A nanobody against an RNA methyltransferase from Pseudomonadota

The nanobody covers a patch of this RNA methyltransferase made of several strands, their connecting loops and one side of a helix. Hydrophobic side chains lie there among polar and charged ones.

Target sequence: MCLGIPVQVLECGAHFARCVGRNGEVRIDLSLVGAQPVGSWLLCFLDAAREVIDAERAASINAALNALAAVQSGETDLSAFFADLDREPQLPEFLRTQTS

Starting nanobody: QVQLQESGGGLVQAGGSLRLSCAASGSNLYFWKFGWYRQAPGKLRELVAAIDFNGKTDYADSVKGRFTISRDNAKNTVYLQMNSLKAEDTAVYYCNARLDLSKGTYNYWGQGTQVTVSS

Modelled complex:
Amino acid sequence: MCLGIPVQVLECGAHFARCVGRNGEVRIDLSLVGAQPVGSWLLCFLDAAREVIDAERAASINAALNALAAVQSGETDLSAFFADLDREPQLPEFLRTQTS
Amino acid sequence: QVQLQESGGGLVQAGGSLRLSCAASGSNLYFWKFGWYRQAPGKLRELVAAIDFNGKTDYADSVKGRFTISRDNAKNTVYLQMNSLKAEDTAVYYCNARLDLSKGTYNYWGQGTQVTVSS
């Protein structure tokens, strides 16, 4: 499973955009999605934009990435973190299956 | 296109409390660092409090323990809770949104909101 990250466009050229993400500035290949307005959210994998996403989806994915980082660091305060999401602990959103 | 709008300022008695709000519009500033600055007449603008997207905070020594900065990413809004206000806290308070990059810094500023602390 490929892990996509949300980034936001700061400047856009014909083939690449300067974006900001959770690890700072990143240059994003636009081959798959084309040029995008400043302020656009992109879901990126290996420094290439795979799709344009809205701010709400970007926020959900970023929250899931924050939760994953906490688990990988061995955080002992995971119950406090998951209390902000729901009553029961759950995996980061991008690792959960959408099922009825 | 991005605008920052402060609110919540006003006149308050010493020892009182105010809560300032700064709503960002025009774009989502998720990865940006927000800050509150203040400027009293005849003085330079100074940092009061800052918060990054991870929730890490920084405070001026003069306000530690009395002021609390927080942010609500869903509302694209940052807050400053000001308790135990003193006459020296009287100033125009400015919201700032900042993004530091390797090749420069982006800044947006609000118009400011007046806080006046009377004794």

All structures and outcomes here are computed, not measured in an experiment. Numbering runs sequentially along each chain, without an antibody numbering scheme, and every substitution is in the nanobody.

Trial 1 changes asparagine 54 to alanine in CDR2, the second binding loop, where Asn54 only grazes the target's Asn66. Against the target, the alanine form is predicted to perform better than the starting design, and it is carried forward. Ala54 makes no steady contact. Removing a polar group that lacks a good partner may help, but the contacts do not establish that.

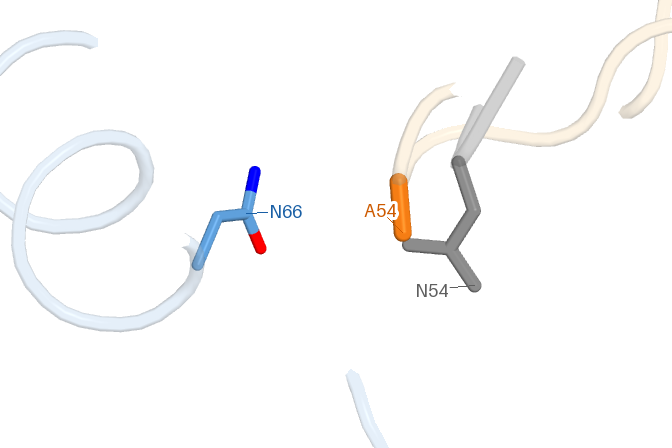
Asparagine 54 to alanine near Asn66, with the old side chain gray, the new one orange and target residues blue. These views use one predicted model apiece and draw its polar contacts as dashes; some don't hold up in repeat predictions, and the text doesn't count them.

Trial 2 changes phenylalanine 31 to lysine in CDR1. Phe31 rests against the target's Val20, Gly21, Arg22 and Trp41. In this model, the substitution appears to leave the nanobody far worse at binding than the best design so far. No reliable pose emerges. Lysine probably cannot replace the ring's broad nonpolar face, and it would bring positive charge near Arg22.

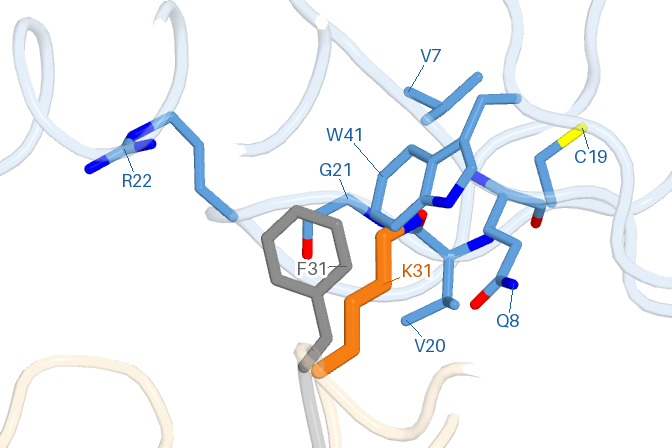
Phenylalanine 31 to lysine, laid onto the earlier pose, with the target's Val20, Gly21, Arg22 and Trp41.

Trial 3 changes tyrosine 30 to threonine. This CDR1 tyrosine lies against the target's Trp41 and Asn62 and hydrogen bonds to Asn66. Following the substitution, the complex is predicted to be much less stable. Its arrangement is uncertain, but threonine seems too short to cover Trp41 while reaching Asn66 with its hydroxyl.

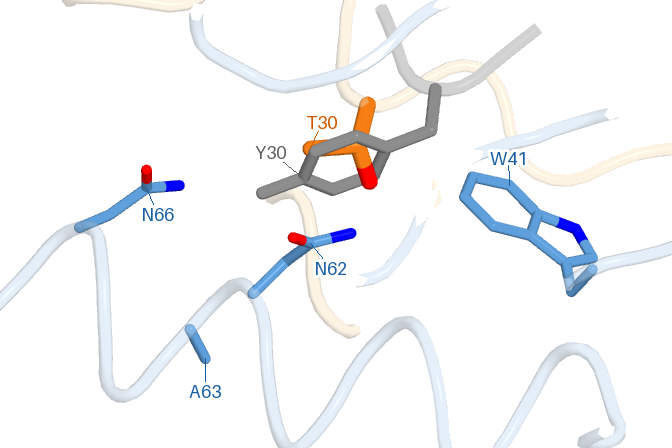
Tyrosine 30 to threonine beside the target's Trp41, Asn62 and Asn66.

Trial 4 combines tyrosine 30 to phenylalanine with phenylalanine 53 to glutamate. Tyr30 spans the target's Trp41, Asn62 and Asn66, while Phe53 in CDR2 leans on its Arg22. The double variant is predicted to perform far worse than the best design so far, with no dependable pose. Glutamate could in principle pair with Arg22, but losing the hydroxyl at 30, the ring at 53, or both may outweigh that.

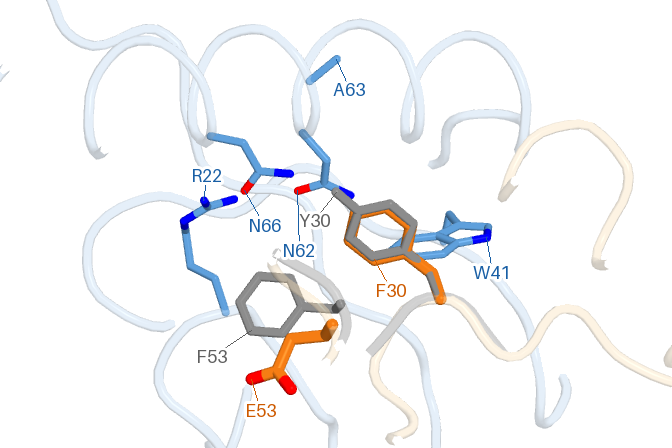
Tyrosine 30 to phenylalanine and phenylalanine 53 to glutamate, laid onto the earlier pose, with the target's Arg22, Trp41, Asn62 and Asn66.

Trial 5 pairs phenylalanine 53 to tyrosine with aspartate 100 to threonine. Phe53 contacts the target's Arg22, whereas Asp100 in CDR3 has no steady target partner. In this model, the pair appears to leave the nanobody worse at binding. The pose is unresolved. The added hydroxyl may fit poorly, or Asp100 may help shape its loop, and the trial cannot separate these possibilities.

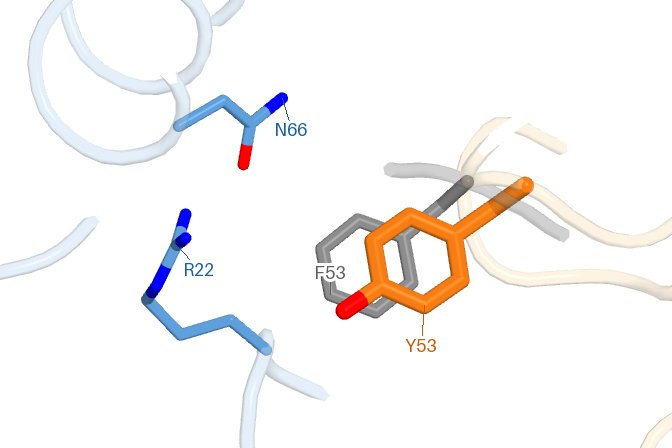
Phenylalanine 53 to tyrosine with the target's Arg22 and Asn66.

Trial 6 changes phenylalanine 31 to tyrosine, at the ring that meets the target's Val20, Gly21, Arg22 and Trp41. Following the substitution, the modelled complex is less stable. Tyr31 keeps those contacts and adds hydrogen bonds to the target's Asn62 and Pro6 backbone, but the pose shifts. The nanobody's Asn28 loses its backbone hydrogen bond to the target's Gln8, and its Leu99 and Tyr106 leave the target's Leu10. Accommodating the hydroxyl seems to cost more than the new bonds return.

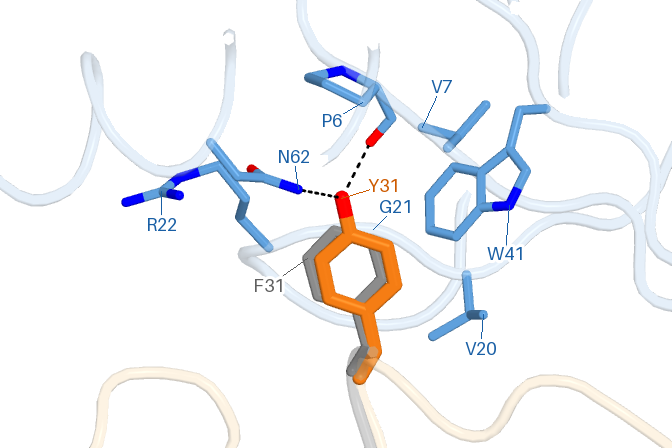
Phenylalanine 31 to tyrosine among the target's Pro6, Val20, Gly21, Arg22, Trp41 and Asn62.

Trial 7 changes leucine 99 to valine in CDR3, where Leu99 sits against the target's Leu10 and Val20. The valine form is predicted to perform on a par with the best design so far, and leucine stays. Val99 only brushes Val20, and in a shifted pose the nanobody's Tyr106 leaves Leu10. Its Lys103 now lies against the target's Arg18, which may offset the lost packing despite their like charges.

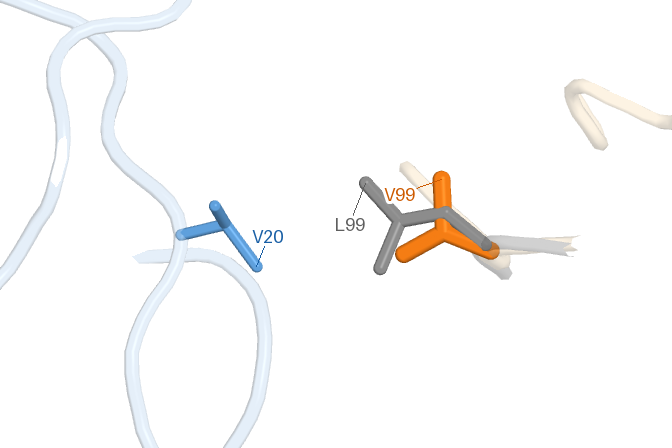
Leucine 99 to valine near the target's Val20, with the old binder laid onto the new pose.

Trial 8 combines tyrosine 30 to phenylalanine with phenylalanine 53 to arginine. Tyr30 engages the target's Trp41, Asn62 and Asn66, and Phe53 its Arg22. In this model, the pair appears to leave the nanobody far worse at binding, without a trustworthy pose. Arg53 might repel Arg22, but the opposite charge fared badly too in trial 4. The shared loss of the hydroxyl at 30 or the ring at 53 is a simpler explanation, though neither is isolated.

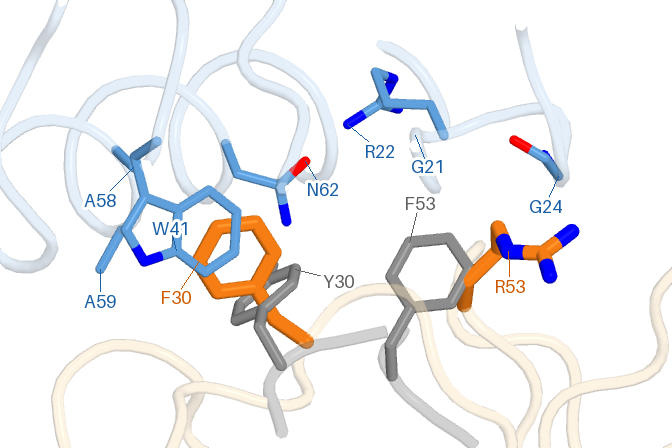
Tyrosine 30 to phenylalanine and phenylalanine 53 to arginine, with the target's Arg22, Trp41 and Asn62.

Trial 9 changes glycine 104 to aspartate, at a CDR3 position with no steady target contact. Following the substitution, the complex is predicted to be more stable, and this becomes the best design so far. Asp104 forms a salt bridge with the target's Arg18. That pairing of opposite charges probably outweighs an accompanying loss of packing between the nanobody's Tyr106 and the target's Leu10.

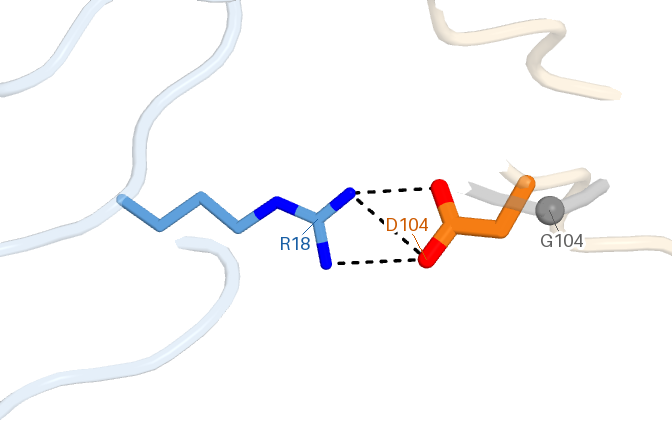
Glycine 104 to aspartate beside the target's Arg18.

Trial 10 changes serine 27 to arginine in CDR1. Ser27 hydrogen bonded to the target's Gln8 at the start but has no steady contact by now. The arginine form is predicted to perform about as well as the best design so far, and it is not kept. Arg27 skims the target's Val9, Leu10 and Val38, nonpolar side chains that presumably offer its charge little.

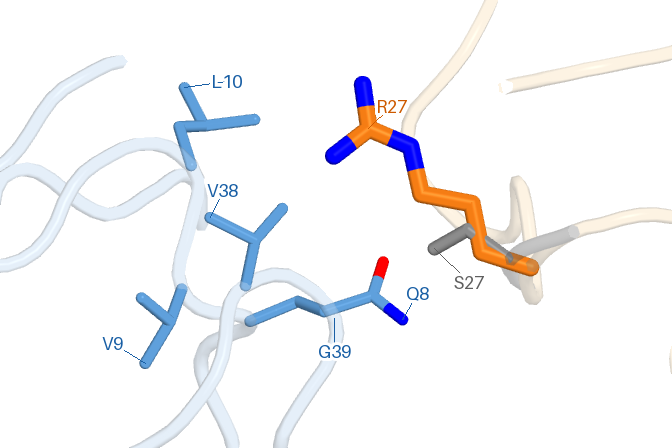
Serine 27 to arginine near the target's Val9, Leu10 and Val38.

Trial 11 pairs serine 27 to histidine with tryptophan 32 to tyrosine. Neither CDR1 residue has a steady hold on the target. In this model, the pair appears to leave the nanobody better at binding, and both are carried forward. His27 settles against the target's Gly39, Tyr32 lightly touches its Leu10, and the nanobody's Tyr106 regains its packing on Leu10. Glycine leaves backbone exposed, which may suit a flat ring, but this trial cannot apportion the credit.

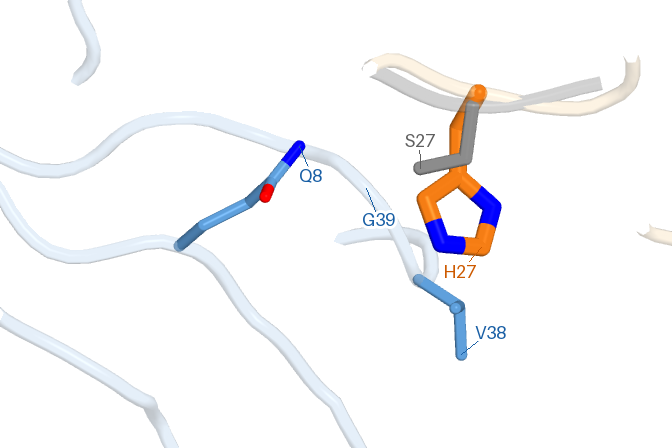
Serine 27 to histidine with the target's Gln8, Val38 and Gly39.

Trial 12 changes histidine 27 to arginine, replacing the ring that lies on the target's Gly39. Following the substitution, the computed complex is less stable. Arg27 only grazes the target's Val38, and the nanobody's Tyr106 loses a hydrogen bond to the target's Glu11. Since arginine earlier matched serine, this suggests that histidine contributes something of its own, plausibly its fit against Gly39.

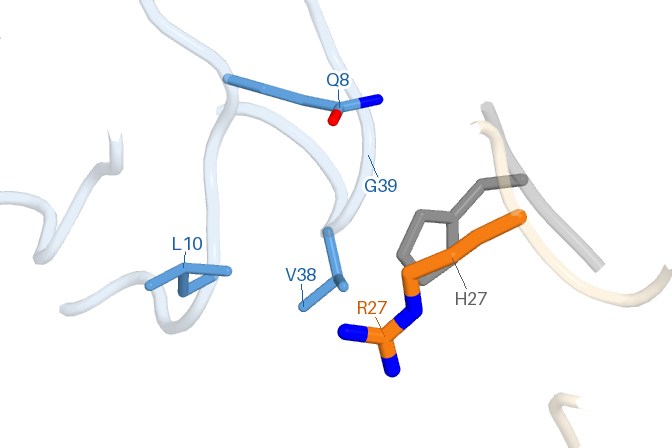
Histidine 27 to arginine near the target's Val38 and Gly39.

Trial 13 changes leucine 99 to methionine, where Leu99 contacts the target's Leu10 and Val20. The methionine form is predicted to perform worse than the best design so far. Met99 keeps both contacts, though the nanobody's Tyr106 loses its bond to the target's Glu11. The contacts explain little here. Since valine was tolerated, a branched side chain may fit better than a longer, flexible one.

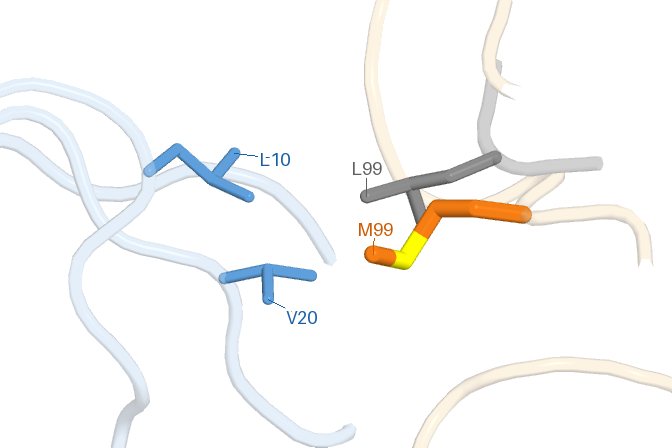
Leucine 99 to methionine against the target's Leu10 and Val20.

Trial 14 changes tyrosine 30 to histidine. Tyr30 rests on the target's Trp41 and Asn62 and hydrogen bonds to Asn66. In this model, the substitution appears to leave the nanobody far worse at binding. The pose shifts, and His30 retains only the Trp41 contact. The smaller ring probably cannot also reach the two asparagines on the helix.

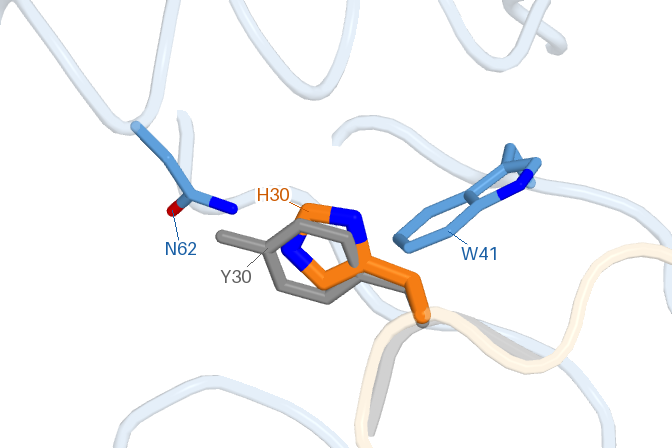
Tyrosine 30 to histidine with the target's Trp41 and Asn62, the old binder laid onto the new pose.

Trial 15 changes tyrosine 30 to tryptophan, again at the contact with the target's Trp41, Asn62 and Asn66. Following the substitution, the complex is predicted to be far less stable, and no convincing pose is found. With larger and smaller replacements both faring badly, the site seems to need tyrosine's particular shape and hydroxyl placement.

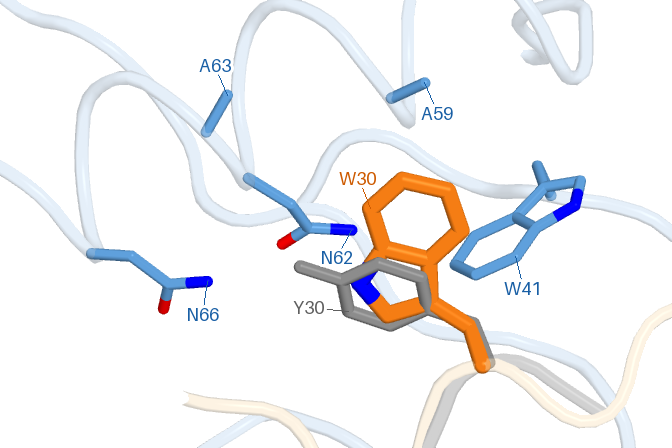
Tyrosine 30 to tryptophan among the target's Trp41, Ala59, Asn62, Ala63 and Asn66.

Trial 16 changes tyrosine 32 to methionine, where Tyr32 just reaches the target's Leu10. The methionine form is predicted to perform better than the best design so far, and it is kept. Met32 has no steady target contact. However, the nanobody's Asn28 trades its backbone bond to the target's Gln8 for packing on Gln8 and Leu10 and a hydrogen bond to the Val9 backbone. Meanwhile, the nanobody's Leu99 leaves Leu10 and its Tyr106 releases the target's Glu11. The benefit is probably indirect, perhaps from letting CDR1 settle closer.

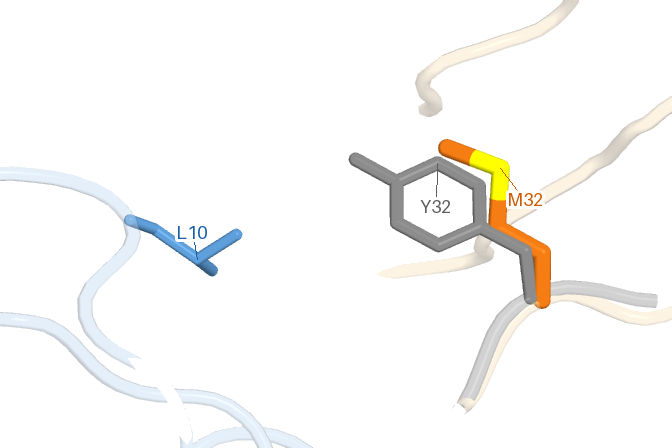
Tyrosine 32 to methionine near the target's Leu10.

The best design overall carries His27, Met32, Ala54 and Asp104. It is predicted to bind far better than the starting nanobody, although confidence in its modelled interface is only moderate.

Final nanobody: QVQLQESGGGLVQAGGSLRLSCAASGHNLYFMKFGWYRQAPGKLRELVAAIDFAGKTDYADSVKGRFTISRDNAKNTVYLQMNSLKAEDTAVYYCNARLDLSKDTYNYWGQGTQVTVSS

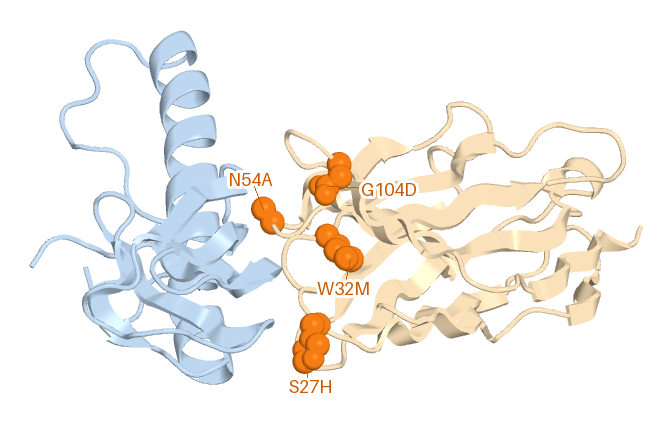
The whole final complex, with the target pale blue, the binder pale orange and side chains that differ from the start as orange spheres.

For this target, the predictions favor an aromatic core: tyrosine at nanobody position 30 to span the target's Trp41, Asn62 and Asn66, and phenylalanine at 31 to cover its Val20, Gly21, Arg22 and Trp41. Phenylalanine at 53, against the target's Arg22, is worth keeping, though it was never changed alone. In CDR3, they favor a branched hydrophobic residue at 99 near the target's Val20 and an acidic one at 104 facing its Arg18.

The nanobody's Asn28, Leu101 and Tyr106 gather around the target's Leu10, and its Leu101 and Ser102 engage the target's Glu25, but none of these was varied. At the margins, the predictions prefer histidine at 27, methionine at 32 and alanine at 54, although none holds a steady contact in the final model. They argue against replacing Tyr30, putting a positive charge or a hydroxyl at 31, using methionine at 99, and adding hydrogen bonds at the price of the surrounding fit.